# Mutating an antibody against succinate dehydrogenase assembly factor 2

The target is succinate dehydrogenase assembly factor 2 from Thiomicrospira, a small, largely helical protein. The site of interest spans a loop and neighbouring helices, where acidic side chains lie beside hydrophobic ones.

Target sequence: MKNHQAWLNPIRIAARRGNLEAELLLDAYIDKVLSQQNNPELISQFTQLLEQDDQTLFDWLMHPDSSPPRFQSLITDIRKTYLTPS

Starting antibody Fv: VH: QVQLVQSGAEVKKPGSSVKVSCKASGGTFSNSDISWVRQAPGQGLEWMGGIMLMLGHANYAQKFQGRVTITADESTSTAYMELSSLRSEDTAVYYCARASEKFNYKALDVWGKGTTVTVSS VL: QSVLTQPPSVSAAPGQKVTISCSGSSSNIGGNGVSWYQQLPGTAPKLLIYDNKPASSGIPDRFSGSKSGTSATLGITGLQTGDEADYYCGTVDKSTRELDVFGGGTKLTVL

In silico complex, binder last:
């Protein structure tokens, strides 16, 4: 069944990355978390994360310890969302 | 130059399991994705699954879900693929192959020579 | 029965040009780069082309790739008998989360 969540389209486009793993993690979070909630603070924080360049974001997603404190909880949740069996 | 060295040929009975190894030498292992691709005689390439080493996470093709397990041991730079409940249709050459940052993990740029697994009674 | 469709075979004489097609969908070729693999008889596949460009400086420039919409093409000019091989296209399929989906392969015969 198709979910009509056009408001996520700009976020999905901004989440496209050169690195496959980064793109997979970000897409899973959009699909499983952002699409299921209406939390403007979470959406704002996620959008701020997407402002980082490809290599920086990839490094943070693969090595959460390297991320700024303000993003560590979000990055941990993004990883958990992907790594949790569906 | 990275090389992927695979374990030797196996002859197996139906219903058994096989575990094929893939050791990386001559380069870094930890920043790689290792895929397993099989090729039955006279057939094309079939992706079975792969492991993203930086995440320690394996993905599997739906066809093999439940029968294949892909793991890695970073201390020995070795990836493993185990296929259970073998059937004659599983007779194939099994390749490991690497994706790395060079092509944004979107292409398999180094391949092992393959491991022949023959399943016969 | 791959989601990527290739012709089963193509042939041409030495010195000629051939193209090998690969048809997919928006969930694979339409949104992702395409790789091409060469498999010489009795050997493992080798990455030849990624995202329309040779994968390394050792790949002759007579091998080329192109992509339009949901289709990709491998071009080979100046055919040599050593080019006789199986050729596979590959990409990611996001709808199935298959990280390396391959076409069915095309056997190139140089006559």
């Amino acid at each position: 069944m198709k979910n009509h969540q056009a408001w996520l389209n700009p976020i999905r486009i901004a989440a496209r990355r050169g690195n496959l793993e980064a793109e997979l993690l970000l897409d899973a979070y959009i699909d499983k978390v952002l699409s299921q909630q209406n939390n403007p603070e979470l959406i704002s924080q996620f959008t701020q994360l997407l402002e980082q360049d490809d290599q920086t974001l990839f490094d943070w997603l693969m090595h959460p310890d390297s991320s700024p404190p303000r993003f560590q909880s979000l990055i941990t949740d993004i990883r958990k969302t992907y790594l949790t069996p569906s | 130059q990275v090389q992927l060295v695979q374990s030797g040929a196996e002859v197996k009975k139906p219903g058994s399991s096989v575990k094929v190894s893939c050791k990386a030498s001559g380069g870094t292992f930890s920043n790689s994705d290792i895929s397993w691709v099989r090729q039955a005689p006279g057939q094309g390439l079939e992706w079975m699954g792969g492991i993203m080493l930086m995440l320690g996470h394996a993905n599997y093709a739906q066809k093999f879900q439940g029968r294949v397990t892909i793991t890695a041991d970073e201390s020995t730079s070795t990836a493993y693929m185990e296929l259970s409940s073998l059937r004659s249709e599983d007779t194939a050459v099994y390749y490991c192959a690497r994706a790395s940052e060079k092509f944004n993990y979107k292409a398999l740029d180094v391949w092992g020579k393959g491991t022949t697994v023959t399943v016969s009674s | 029965q791959s989601v990527l469709t290739q012709p089963p075979s193509v042939s041409a004489a030495p010195g000629q040009k051939v193209t090998i097609s690969c048809s997919g969908s928006s969930s694979n070729i339409g949104g992702n780069g395409v790789s091409w693999y060469q498999q010489l008889p009795g050997t493992a596949p080798k990455l030849l082309i990624y995202d329309n460009k040779p994968a390394s400086s050792g790949i002759p420039d007579r091998f080329s790739g192109s992509k339009s919409g949901t289709s990709a093409t491998l071009g080979i000019t100046g055919l040599q008998t050593g080019d006789e091989a199986d050729y596979y296209c590959g990409t990611v399929d996001k709808s199935t989360r298959e990280l390396d989906v391959f076409g069915g392969g095309t056997k190139l015969t140089v006559l």

Numbering is sequential along each chain. Antibody residues carry a VH or VL label, and unlabelled residues belong to the target. All the structures and outcomes here come from computational predictions assessed at the interface, with nothing measured experimentally.

In the starting design, CDR-H2 lies against a hydrophobic surface that includes Leu25, Phe58, Met62 and Tyr82. CDR-H3 follows the stretch from Gly18 to Glu23, and CDR-L3 joins it around Leu20 and Glu23. Each round mutates the best design so far and is compared with it.

1. The opening mutations are VH Met54→Trp/His57→Phe/Lys106→Gln. In CDR-H2, the methionine touches Phe58, Met62 and His63, and the histidine touches Tyr82 and Leu83. The CDR-H3 lysine lies against Leu20 and forms a salt bridge with Glu23. The variant is a much poorer predicted binder, so the starting design stays. It cannot be placed reliably on the target, leaving added bulk and lost charge as possible but unseparated causes.

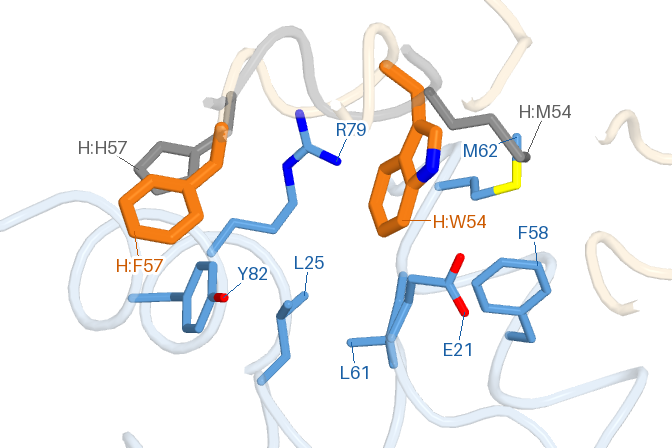
VH Met54→Trp/His57→Phe near Phe58, Met62 and Tyr82, with old side chains in gray, new ones in orange and target residues in blue. In every panel, a dashed line is a polar contact in that particular model; a bond that most other predictions lack is treated as absent in the text.

2. This round combines VH Glu101→Arg with VL Gly31→Arg/Asn32→Asp. The CDR-H3 glutamate hydrogen-bonds to Gln55, while neither CDR-L1 residue has a consistent partner. The modelled interaction gets stronger, and all three mutations are carried forward. VH Arg101 rests on Phe58 and pairs with Asp59, while VH Asn104 gains contact with Asn19 and VL Leu99 with Leu20 and Leu24. These gains may outweigh the like charges now placed together, VL Arg31 near Arg16 and VL Asp32 near Glu23, though no single mutation can be credited.

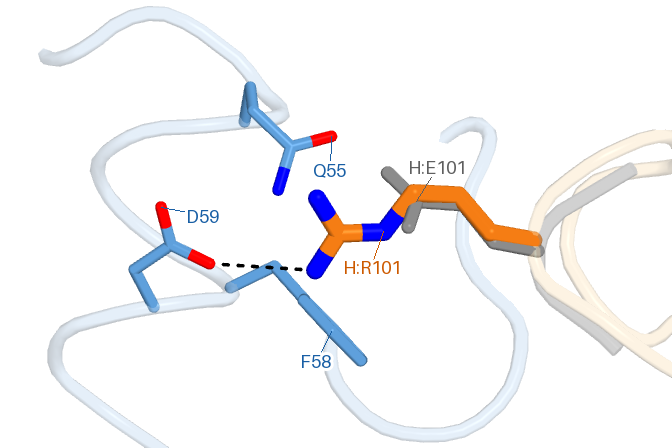
VH Glu101→Arg beside Gln55, Phe58 and Asp59.

3. Next come VH Asn104→Ser and VL Leu99→Val. The CDR-H3 asparagine fits against Gly18 and Asn19, hydrogen-bonds to Asn19 and shares a backbone hydrogen bond with Leu20. The CDR-L3 leucine touches Leu20 and Leu24. The pair comes out far behind in the prediction and is dropped. No dependable binding geometry emerges, so it is only a guess that the shorter side chains leave gaps.

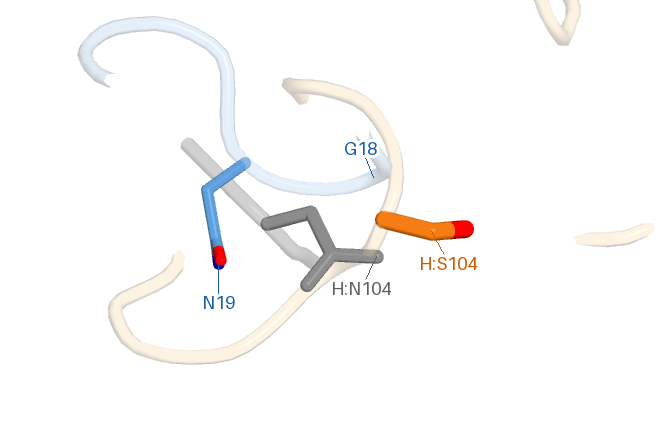
VH Asn104→Ser near Gly18 and Asn19, with the variant overlaid on the earlier design's pose.

4. VH Asp33→Lys/Lys106→Arg alters two charged residues. The CDR-H1 aspartate sits near the similarly charged Glu21. The lysine, besides meeting Leu20 and Glu23, hydrogen-bonds to the backbone of Arg17 and Gly18. The change is predicted to be strongly deleterious and is not kept. VH Arg106 preserves most of those contacts but loses Arg17, and VH Lys33 finds no lasting partner. VH Arg101 also leaves Phe58 and Asp59, which suggests that the larger side chains disturb their neighbours.

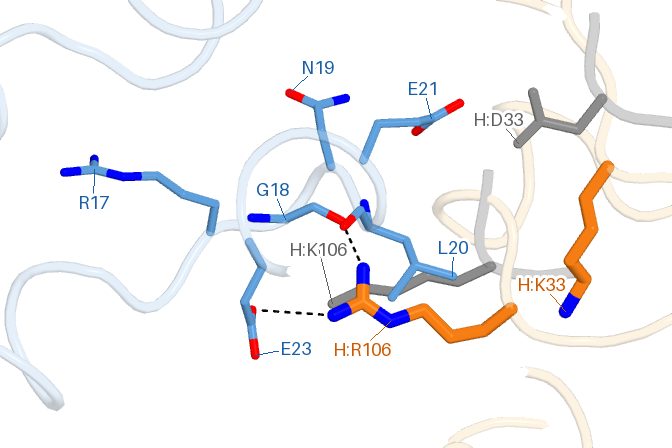
VH Asp33→Lys/Lys106→Arg with Arg17, Gly18, Leu20, Glu21 and Glu23.

5. VH Tyr105→Gly removes a CDR-H3 ring that lies against Glu21 and Phe58. The result is a better predicted binder and becomes the best design so far. The glycine only grazes Leu20, but VH Arg101 trades Asp59 for a salt bridge with Glu21 and a hydrogen bond to Asn19, while VH Asn104 gives up its own bond to Asn19. VH Leu55 also reaches Glu21. Removing the ring probably makes room for neighbours better suited to that acid.

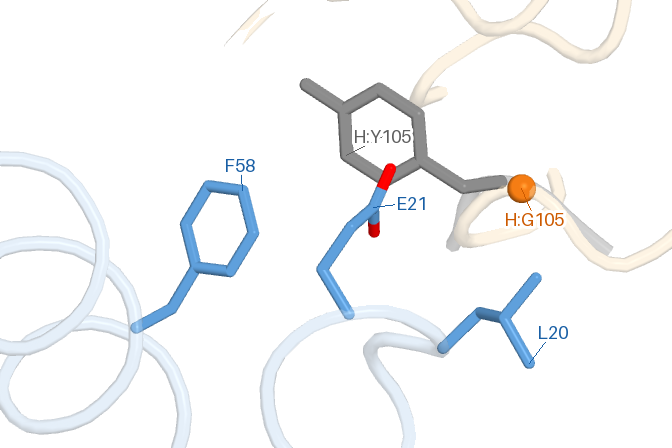
VH Tyr105→Gly beside Leu20, Glu21 and Phe58.

6. VH Asn59→Arg/Gly105→Asp replaces a CDR-H2 asparagine that hydrogen-bonds to Tyr82, along with the glycine next to Leu20. The modelled interaction gets weaker, and both mutations are discarded. VH Arg59 merely brushes Leu20 and Tyr82. VH Asp105 bonds to Asn19 but presses its negative charge against Glu21, and VH Arg101 loses both of those partners. Either this displacement or the missing Tyr82 bond could be responsible.

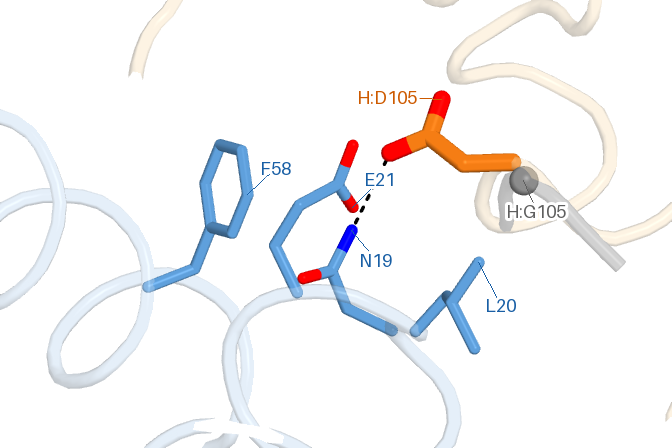
VH Gly105→Asp among Asn19, Leu20, Glu21 and Phe58.

7. VH Met54→Trp is now tried alone, at the position touching Phe58, Met62 and His63. It comes out far behind in the prediction, so methionine stays. The tryptophan keeps Phe58 and Met62 but exchanges His63 for Glu21. VH Leu55 moves from Glu21 and Met62 to Tyr82 and Leu83, and VH Arg101 loses its Asn19 bond. The rigid ring seems too bulky for a spot that accommodates flexible methionine.

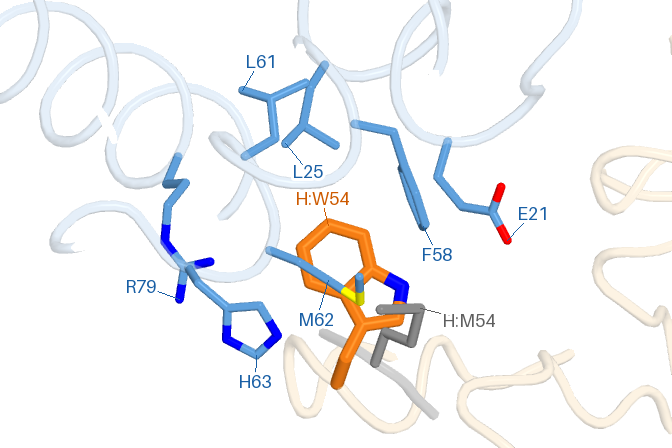
VH Met54→Trp with Glu21, Phe58, Met62 and His63.

8. VH Gly105→Ile puts a branched hydrophobic side chain where glycine lightly touches Leu20. Predicted binding is much weaker, and glycine is retained. The isoleucine makes no consistent contact, while the VH Arg101 bond to Asn19 and the VH Asn104 backbone bond to Leu20 disappear. The loop may need the space or backbone freedom that glycine provides.

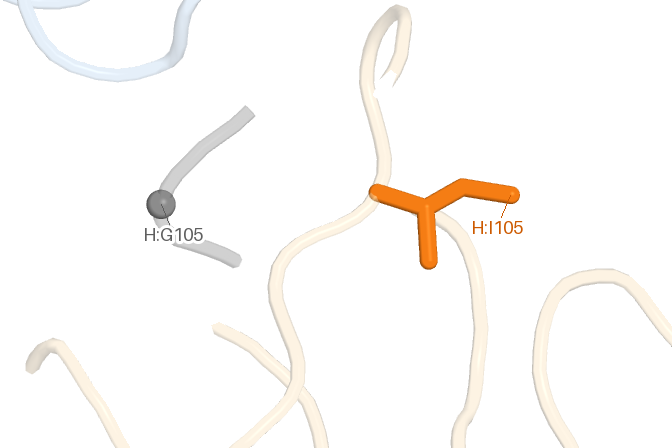
VH Gly105→Ile, with the earlier binder overlaid on the new pose and no target residue near enough to draw.

9. VH Gly105→Lys is combined with VL Arg31→Lys/Leu99→Met. The glycine skims Leu20, the arginine pairs with Asp27 while lying near Lys2 and Arg16, and the leucine touches Leu20 and Leu24. This is a much poorer predicted binder and is set aside. VH Lys105 forms a salt bridge with Glu21, apparently at the expense of VH Arg101, which loses Glu21 and Asn19. VL Lys31 makes a backbone hydrogen bond with Arg16 but lacks the Asp27 pairing, and VL Met99 misses Leu24. Any of these losses could contribute.

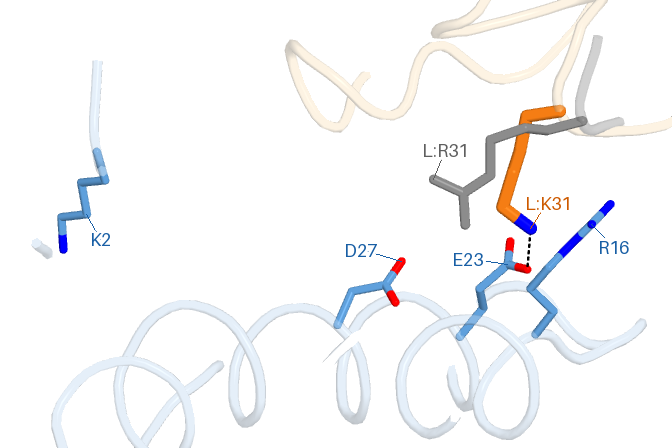
VL Arg31→Lys near Lys2, Arg16, Glu23 and Asp27.

10. VH Leu55→Thr/Asn104→Glu changes the CDR-H2 leucine touching Glu21, Leu25 and Met62, and the asparagine running along Gly18, Asn19 and Leu20. The modelled interaction gets much weaker, and neither mutation is kept. The pose is too uncertain for contacts to explain the result, although threonine offers less hydrophobic surface and glutamate adds negative charge near an acidic patch.

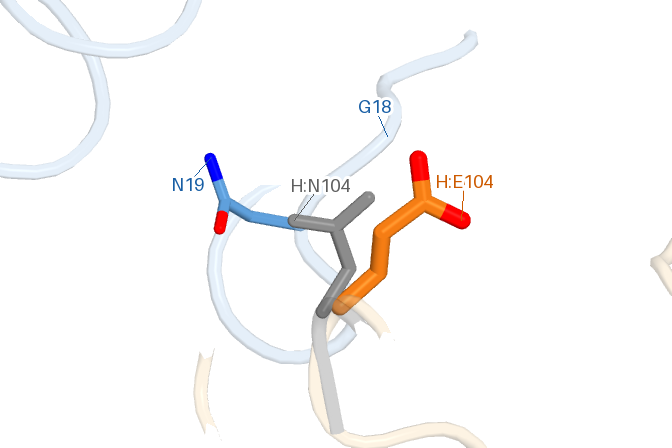
VH Asn104→Glu beside Gly18 and Asn19.

11. VH Lys106→Thr replaces the side chain that crosses Leu20, pairs with Glu23 and bonds to the backbone of Arg17 and Gly18. The mutation is predicted to be strongly deleterious, so lysine remains. Threonine keeps only a faint contact with Leu20, and VH Asn104 comes away from Asn19. It probably lacks both the reach and the charge this position calls for.

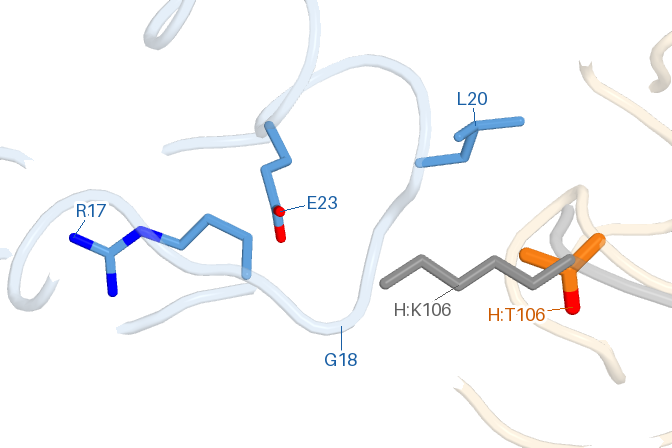
VH Lys106→Thr with Arg17, Gly18, Leu20 and Glu23.

12. VH Leu55→Phe/Arg101→Tyr introduces two aromatic rings. The leucine sits against Glu21, Leu25 and Met62, while the arginine engages Asn19, Glu21 and Phe58. In the prediction the variant falls far behind, and it is dropped. With no trustworthy placement, the cause stays open: phenylalanine may crowd the surface, and tyrosine cannot form the Glu21 salt bridge.

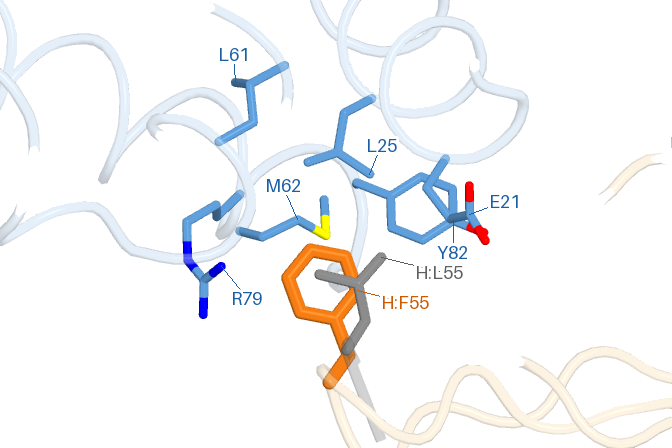
VH Leu55→Phe near Glu21, Leu25, Met62 and Tyr82.

13. VH Asp33→Asn is paired with VL Lys94→Arg. The aspartate lies close to Glu21, and the CDR-L3 lysine forms a salt bridge with Glu23. Together they are predicted to be beneficial, and both are carried forward. VH Asn33 hydrogen-bonds to Glu21, and VL Arg94 pairs with Asp27 as well as Glu23. Relieved repulsion and wider charge pairing plausibly outweigh VH Met54 losing His63 and VH Lys106 losing Arg17, though each mutation's share is unknown.

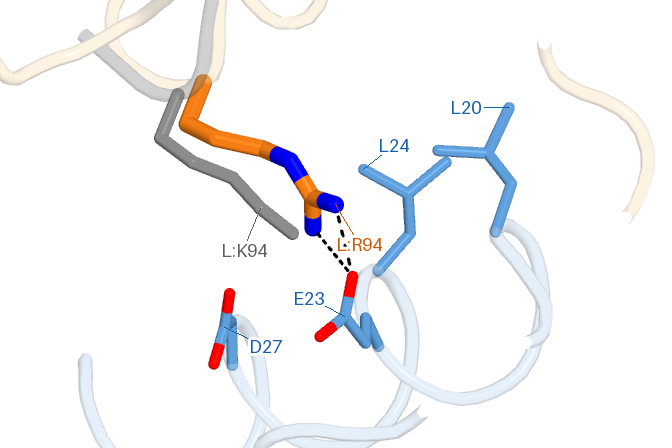
VL Lys94→Arg among Leu20, Glu23, Leu24 and Asp27.

14. This round makes VH Thr28→Ser/His57→Lys and VL Asp100→Met. The histidine rests on Tyr82 and Leu83, whereas the CDR-H1 threonine and CDR-L3 aspartate have no regular target contact. The set is predicted to be roughly neutral and is not adopted. VH Lys57 touches the same residues, presumably through its hydrocarbon stem, and the other two positions remain unengaged.

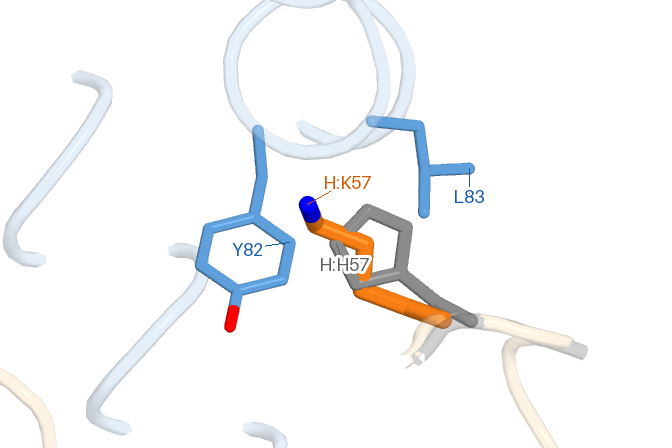
VH His57→Lys beside Tyr82 and Leu83.

15. VH Gly105→Val comes with VL Arg31→Thr/Val92→Ala. The glycine grazes Leu20, the arginine pairs with Asp27 near Arg16, and the CDR-L3 valine leans on Leu20. The modelled interaction gets much weaker, and the mutations are discarded. The antibody shifts on the target: VL Ala92 still meets Leu20, but VH Val105 has no stable partner and VL Thr31 only brushes Arg17 and Gly18. VH Asn33 loses Glu21 and VH Met54 loses Phe58, so the cost seems spread across the interface.

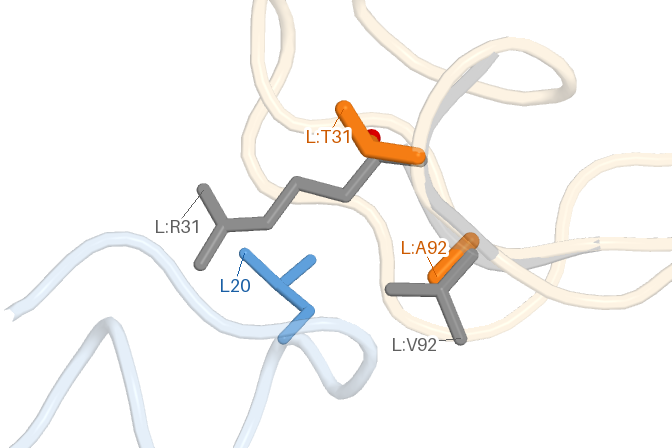
VL Arg31→Thr/Val92→Ala with Leu20, the earlier binder overlaid on the new pose.

The best design overall comes from round 13 and is a much better predicted binder than the start. It carries VH Asp33→Asn/Glu101→Arg/Tyr105→Gly and VL Gly31→Arg/Asn32→Asp/Lys94→Arg.

Final sequence: VH: QVQLVQSGAEVKKPGSSVKVSCKASGGTFSNSNISWVRQAPGQGLEWMGGIMLMLGHANYAQKFQGRVTITADESTSTAYMELSSLRSEDTAVYYCARASRKFNGKALDVWGKGTTVTVSS VL: QSVLTQPPSVSAAPGQKVTISCSGSSSNIGRDGVSWYQQLPGTAPKLLIYDNKPASSGIPDRFSGSKSGTSATLGITGLQTGDEADYYCGTVDRSTRELDVFGGGTKLTVL

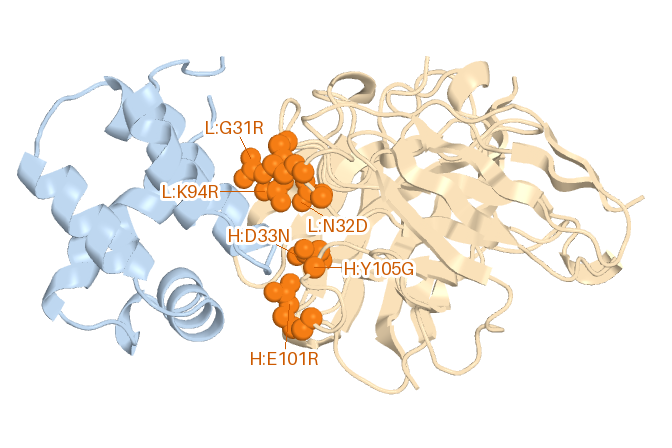
The whole final complex, with the target in pale blue, the antibody in pale orange and side chains that differ from the start as orange spheres.

The predictions favor a binder that meets this target's acids with well-placed positive charges and hydrogen-bond donors. VH Arg101 and the neutral VH Asn33 face Glu21, VH Lys106 and VL Arg94 face Glu23, and VL Arg31 joins VL Arg94 at Asp27. Along the target's loop, the preferred arrangement has the compact amide of VH Asn104 against Gly18 and Asn19, followed by VH Gly105, which appears to leave room for VH Arg101.

On the hydrophobic surfaces, the predictions favor medium-sized nonpolar side chains. VH Met52, VH Met54 and VH Leu55 together cover Leu24, Leu25, Phe58, Met62 and Tyr82, while VL Val92 meets Leu20. VH Asn59 adds a hydrogen bond to Tyr82, and VH position 57 seems to accept histidine or lysine.

The clearest things to avoid are tryptophan at VH 54, bulk at VH 105 and a short, uncharged residue at VH 106. Positive charge alone is not enough either: variants with lysine at VH 33 or VH 105, each alongside other mutations, disrupt existing contacts and come out far behind in the prediction.